# Reshaping a nanobody's CDR3 against a Deinococcus DUF309 protein

Target, a DUF309 domain-containing protein from Deinococcus: MNPELRRGADLFNAGHWWEAHEAWEDVWRVSSGEERAFVQALILLAAALHKRWHHGSLAHRNFYKAEKYLGTLPDEYGGVDLRGLRQAVWQALETEGMHPQLPLE

Starting nanobody: QVQLQESGGGLVQAGGSLTLSCAVSGLILSLLTMGWFRQAPGKEREFVAAINGPGGSTYYTDSVKGRFTISRDNAKNTVFLQMNSLKPEDTAVYYCAADDVTGGYVSRMYEIYDYWGQGTQVTVSS

Backbone model:
Amino acid sequence: MNPELRRGADLFNAGHWWEAHEAWEDVWRVSSGEERAFVQALILLAAALHKRWHHGSLAHRNFYKAEKYLGTLPDEYGGVDLRGLRQAVWQALETEGMHPQLPLE
Amino acid sequence: QVQLQESGGGLVQAGGSLTLSCAVSGLILSLLTMGWFRQAPGKEREFVAAINGPGGSTYYTDSVKGRFTISRDNAKNTVFLQMNSLKPEDTAVYYCAADDVTGGYVSRMYEIYDYWGQGTQVTVSS
Repeated sequence: MNPELRRGADLFNAGHWWEAHEAWEDVWRVSSGEERAFVQALILLAAALHKRWHHGSLAHRNFYKAEKYLGTLPDEYGGVDLRGLRQAVWQALETEGMHPQLPLE
Repeated sequence: QVQLQESGGGLVQAGGSLTLSCAVSGLILSLLTMGWFRQAPGKEREFVAAINGPGGSTYYTDSVKGRFTISRDNAKNTVFLQMNSLKPEDTAVYYCAADDVTGGYVSRMYEIYDYWGQGTQVTVSS
């Protein structure tokens, strides 16, 4: 994984999703192309999990927005299986206590 | 049921001032993170300012710091954007946005926000 994304990935893997999105927004601000779409998707997946479990939202709006960005990317990007990630996040939106995992290396 | 209604846009000369208002219904303003975004023709909607729901902390994009002030009146359920020292580069449609976030977090990425107003045009002439 891109080293600049690793702090957010650590936070995401630990279930600190709002903090993960904050770390990733700094990377997003200077990103372009496919990297920007990838980081936008990560931010939106983290936001969806945060709103689900800390605000009680059942709408999953940020998850559906993330799918649009994921759909513009290869199934694997930056060492991440994006199909697997999408599925893991969906399962975590439906089941409390699940923490989807990103590769740290 | 949630509605955001912007007002206060218009034509102003460079160096002038405007106050934008955003009336909120269907949500409790003090529990929302409220943001102002703007969109110039041919550009992506960009972050301008935000006010954190519980704590009232304010955040600004660099190009407006010192010139723009976000504030709110919880009794009127209204958010304001005071815009001073306006420049032609500030010309855009300005949007009020809300995110129902009890933690009081702020995002600069417009896709995070679920609720939007219709926008109000601000035009700054030279």

The site was mostly helical. It included an acidic patch (E22, E25), a largely nonpolar surface (W18, W28, I43, L44, A47) and basic side chains (K51, R61, K65), with H55 nearby. The nanobody met it through CDR3, apart from a salt bridge between its framework E44 and target R36. All structures and outcomes here were computed, and none was tested experimentally.

Numbering runs sequentially along each chain, without an antibody scheme. Residues numbered 99 to 115 belong to the binder's CDR3, and lower numbers belong to the target unless stated otherwise. Each round started from the best design so far and was compared with it.

## CDR3 against the basic and nonpolar patches

Round 1, G103L+D114Q, was predicted to weaken binding. G103 had only grazed H55, and leucine found no lasting contact. Q114 still rested against R61 but lost the aspartate's salt bridges to K51 and K65, suggesting that negative charge mattered here.

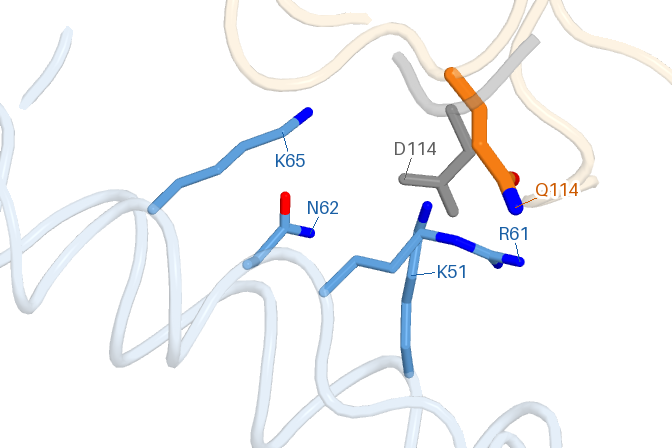
D114Q near target K51, R61 and K65, with the old side chain gray, the new one orange and target residues blue. Only one of the repeated predictions is pictured each time, with dashes for its possible hydrogen bonds; the text goes by what most predictions agree on, which may be fewer bonds.

In round 2, M109W+E111T was predicted to destabilize the complex severely. M109 had nestled against W28, Q40, I43 and L44, while E111 hydrogen-bonded to Q40 and Y69. The variant could not be placed reliably, so its contacts were unknown. A rigid indole may not have fitted the methionine's space, or threonine may have been too short.

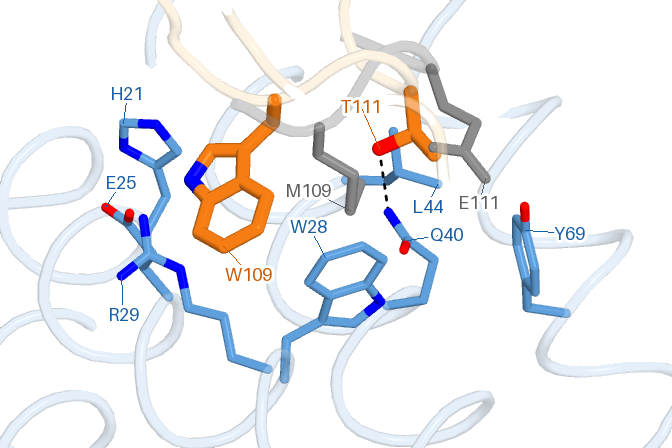
M109W+E111T with target W28, Q40, L44 and Y69.

## The loop beside H55 and the acidic patch

D100L+T102S, in round 3, was predicted to strengthen binding and was kept. Both positions traded backbone hydrogen bonds to H55 for glancing contact. Y105 exchanged its packing on W18 for a backbone hydrogen bond and settled against E25, while D114 lost its bridge to K65. These mixed changes did not clearly explain the gain.

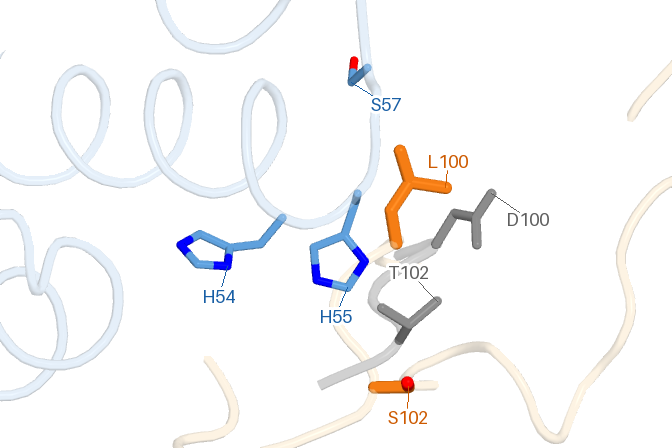
D100L+T102S beside target H54, H55 and S57.

Round 4 introduced S102T+Y105S, which was predicted to stabilize the complex and became the best design so far. The restored threonine only brushed H55, as serine had. Y105 had lain across H21, E22 and E25. S105 kept the backbone bond to W18 and hydrogen-bonded to E22 through both backbone and side chain. A small hydroxyl side chain plausibly suited this acidic surface better than a large ring.

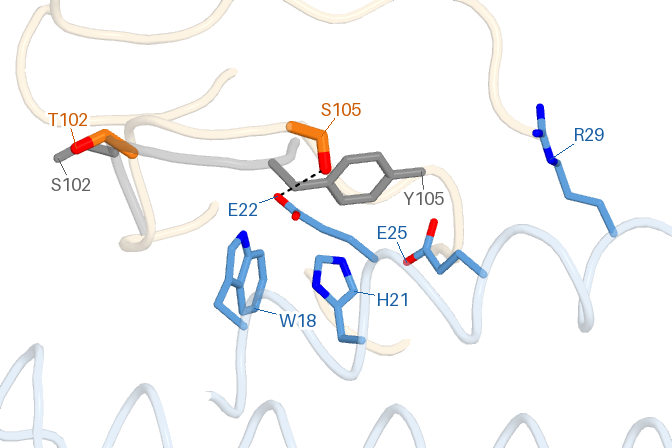
S102T+Y105S with target W18, H21, E22 and E25.

Binding was predicted to weaken sharply with L100R+Y113K in round 5. Position 100 stayed at the edge of H55, and K113 lost the tyrosine's light contact with K65. V101 also came away from W18 and H50. Added positive charge may have been unwelcome near the basic patch.

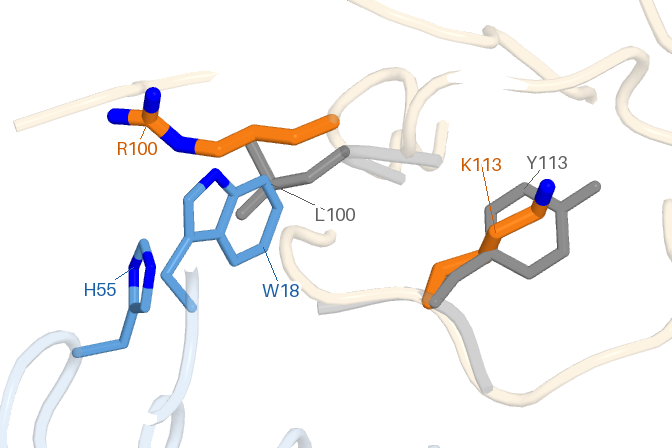
L100R+Y113K near target W18 and H55, with the old binder laid onto the new pose.

## Around target K51 and W18

Round 6, D99I+E111D, was predicted to destabilize the complex greatly. D111 retained the glutamate's hydrogen bonds, including those to Q40 and Y69. Isoleucine, however, could not replace the salt bridge from D99 to K51, and V101 lost its packing on W18, H50 and K51. Position 99 therefore seemed the likelier cause.

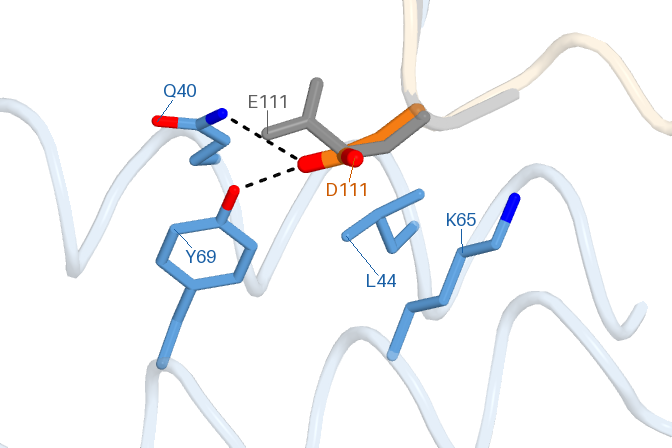
E111D among target Q40, L44, K65 and Y69.

A large loss of binding was predicted for D99Y+S107R in round 7. S107 had hydrogen-bonded to E25, and arginine formed salt bridges with both E22 and E25. Y99 leaned on W18 instead of pairing with K51, and V101 again lost its packing. The new charge pairs apparently did not compensate.

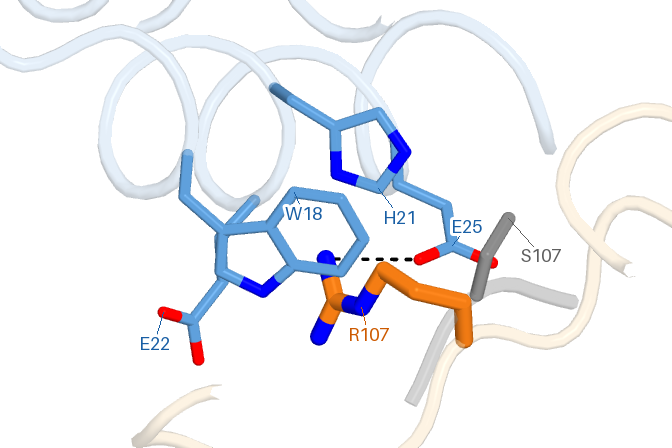
S107R with target W18, H21, E22 and E25.

In round 8, T102L+Y113I was predicted to weaken binding substantially. L102 gained packing and a backbone bond with H55, and I113 made a backbone bond to K65, while S105 lost its packing on E22. The contacts did not account for so large a drop.

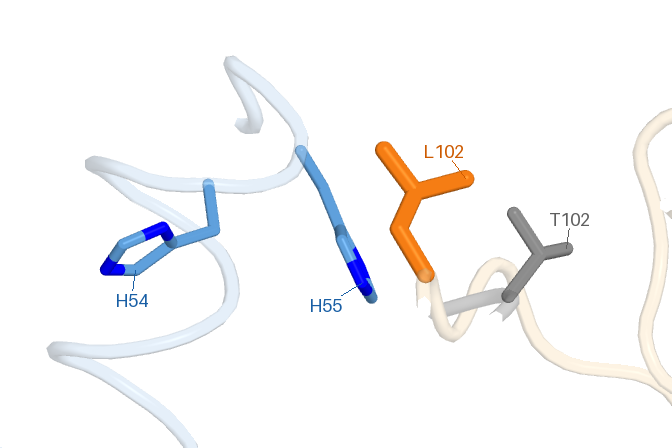
T102L beside target H54 and H55, with the old binder laid onto the new pose.

D99L+R108G, in round 9, was predicted to destabilize the complex. Glycine preserved the backbone bond to E25 and removed a positive charge close to R29, which should have eased repulsion. But L99 packed on W18 and gave up the K51 salt bridge, a possible cost alongside glycine's added flexibility.

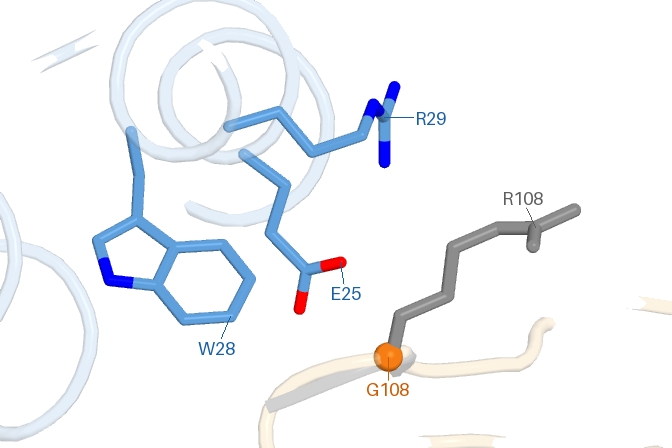
R108G with target E25, W28 and R29.

Round 10 brought D99S+L100N and was predicted to weaken binding markedly. N100, like leucine, only skimmed H55, and S99 made no stable contact. Further along, I112 left I43 and A47. A small polar side chain appeared no better able than the hydrophobic ones to stand in for D99's charge.

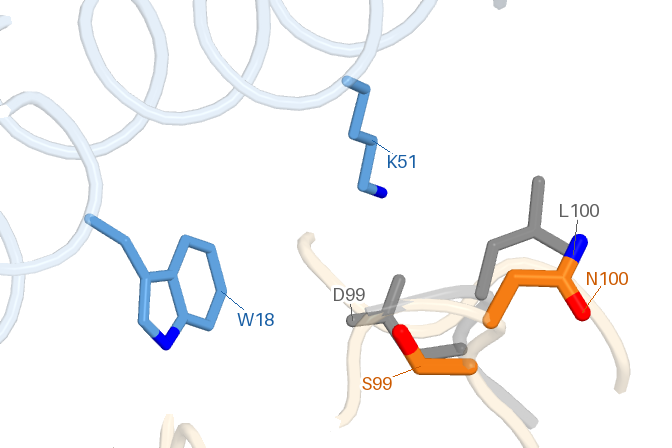
D99S+L100N near target W18 and K51.

## The far end of CDR3 and its neighbors

The complex was predicted to be strongly destabilized by I112L+D114G in round 11. I112 had packed on W18, I43 and A47, with backbone bonds to K51 and N62, whereas leucine touched these only loosely. G114 lost the K51 salt bridge, and V101 lost packing. Either altered branching or missing charge could have been responsible.

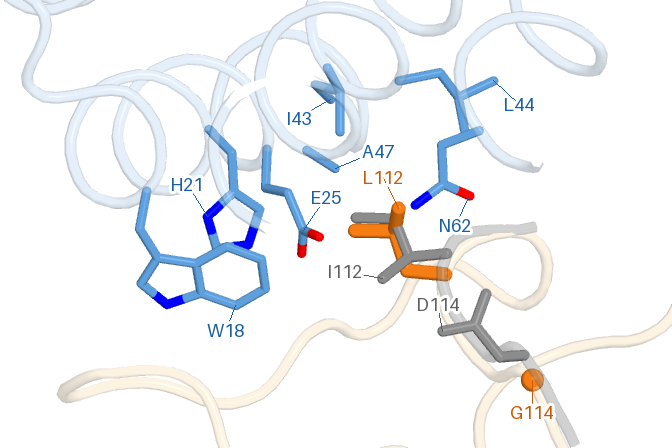
I112L+D114G with target W18, I43, A47 and N62.

Round 12, T102Q+D114E, was predicted to leave binding essentially unchanged and was not kept. Q102 remained marginal at H55. E114 held the bridge to K51 and added one to R61, consistent with charge mattering more than length at this position.

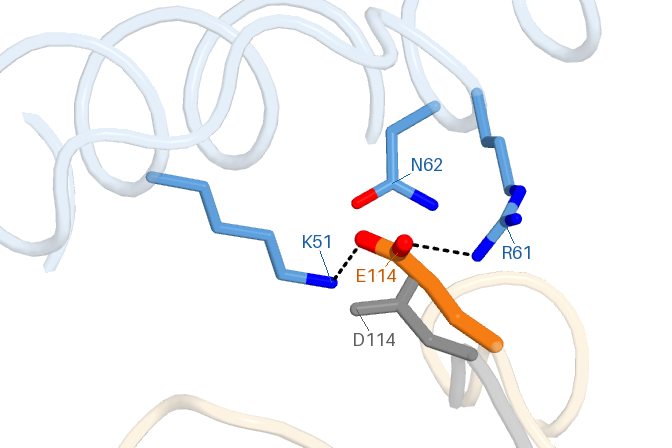
D114E with target K51, R61 and N62.

In round 13, I112W+Y113E was predicted to destabilize the complex drastically. No trustworthy binding arrangement emerged. Y113 had touched K65 only lightly, but I112 had sat among W18, I43 and A47, where tryptophan may have been too bulky.

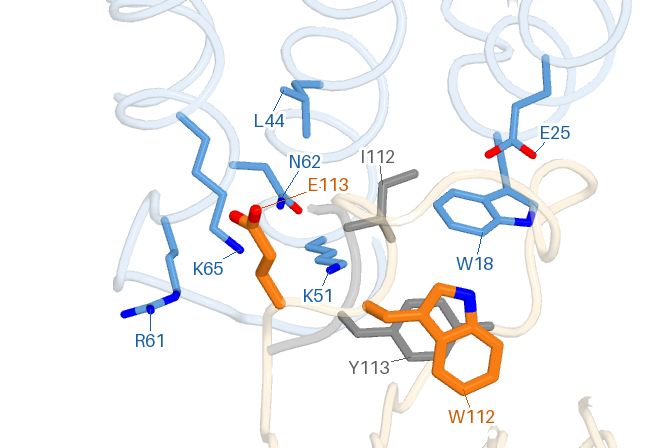
I112W+Y113E near target W18, K51, N62 and K65, with the variant laid onto the earlier design's pose.

The binder substitutions I28T+I112V, in round 14, were predicted to strengthen binding and were carried forward. Binder position 28, in CDR1, had no persistent target contact before or after. V112 gave up I43 and A47 but kept W18 and both backbone bonds, and D114 gained packing on K51. The smaller β-branched side chain may have let the loop seat better, though its effect was not isolated.

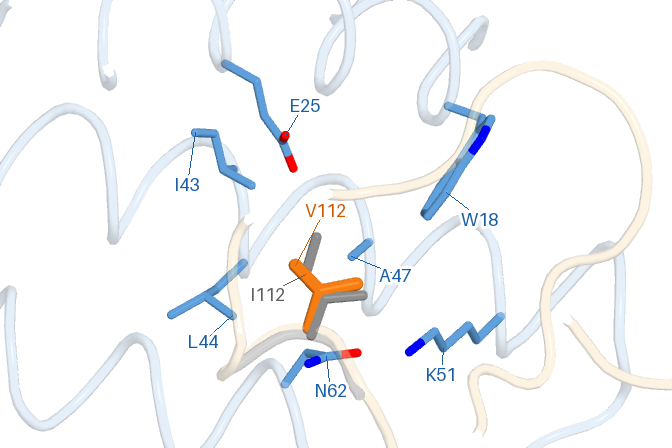
I112V among target W18, I43, A47, K51 and N62.

For round 15, T102S+R108F, no appreciable change in binding was predicted, and the pair was set aside. S102 still only brushed H55. F108 kept the backbone bond to E25 and packed on R29 in place of the like-charge encounter, while S105 lost its backbone bond to E22. Arginine thus seemed dispensable at 108.

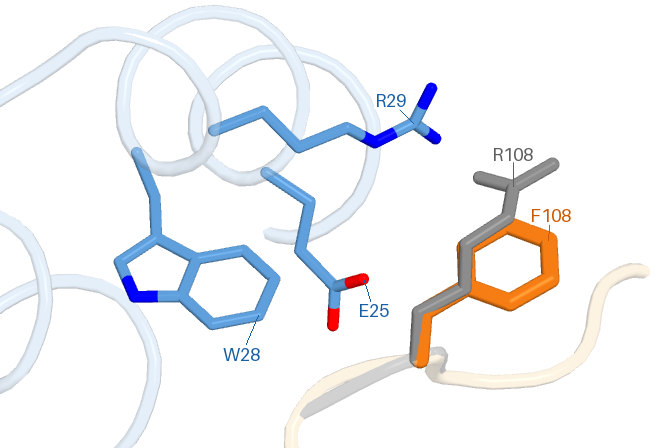
R108F with target E25, W28 and R29.

R108F+V112Y, in round 16, was predicted to weaken binding. F108 behaved as before. Y112 added packing on H21, A47 and K51 but lost the backbone bond to N62. V101 left W18 and H50, and L100 lost a backbone bond to H55, suggesting that the ring displaced the neighboring stretch of loop.

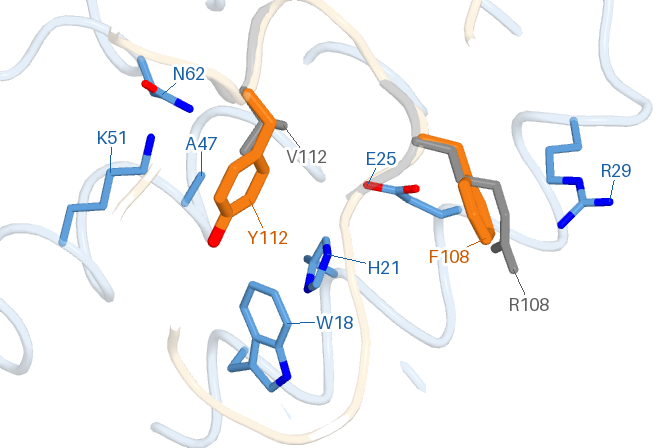
R108F+V112Y with target W18, H21, R29, A47 and K51.

Round 17, G55S+V112Y on the binder, was predicted to destabilize the complex. Neither glycine nor serine at this CDR2 position held a target contact. Y112 kept both backbone bonds this time, yet the same losses at L100 and V101 recurred. That pointed to the tyrosine's bulk as the shared cause.

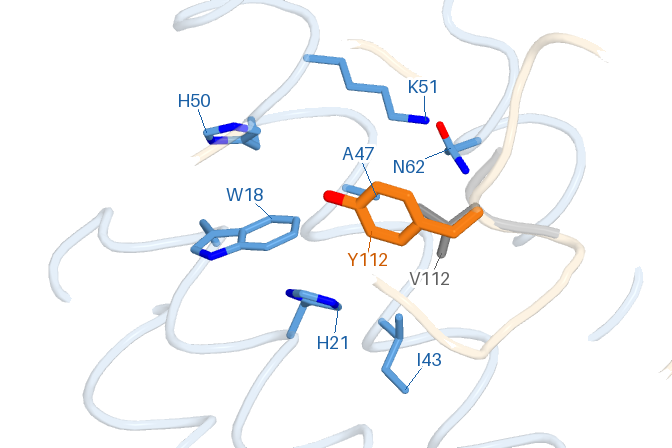
V112Y among target W18, H21, A47, H50 and K51.

## What the target favored

The best design came from round 14 and carried the binder substitutions I28T+D100L+Y105S+I112V. It was predicted to bind far more strongly than the start, with a confidently modelled interface.

Final nanobody: QVQLQESGGGLVQAGGSLTLSCAVSGLTLSLLTMGWFRQAPGKEREFVAAINGPGGSTYYTDSVKGRFTISRDNAKNTVFLQMNSLKPEDTAVYYCAADLVTGGSVSRMYEVYDYWGQGTQVTVSS

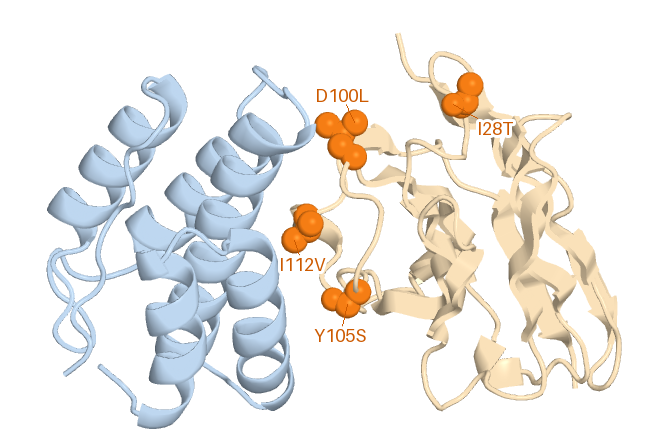
The final complex, with the target pale blue, the binder pale orange and side chains that differ from the start as orange spheres.

The predictions favored acidic side chains facing the basic patch: aspartate at 99 for K51, and aspartate or glutamate at 114 for K51 and R61. They favored compact hydrophobic residues against W18, with V101 also covering H50, K51 and H55, and V112 bonding through its backbone to K51 and N62. Serines at 105 and 107 suited E22 and E25. M109 against W28, I43 and L44, and E111 against L44 and Y69, were best retained, although they were little varied. Positions 102 and 108 tolerated some change.

Since substitutions came in pairs, individual effects remained inferences. The predictions argued against removing the charge at 99 or 114, placing large aromatics at 112, or replacing Y113. Extra contacts did not pay off when V101 lost its packing on W18 and H50.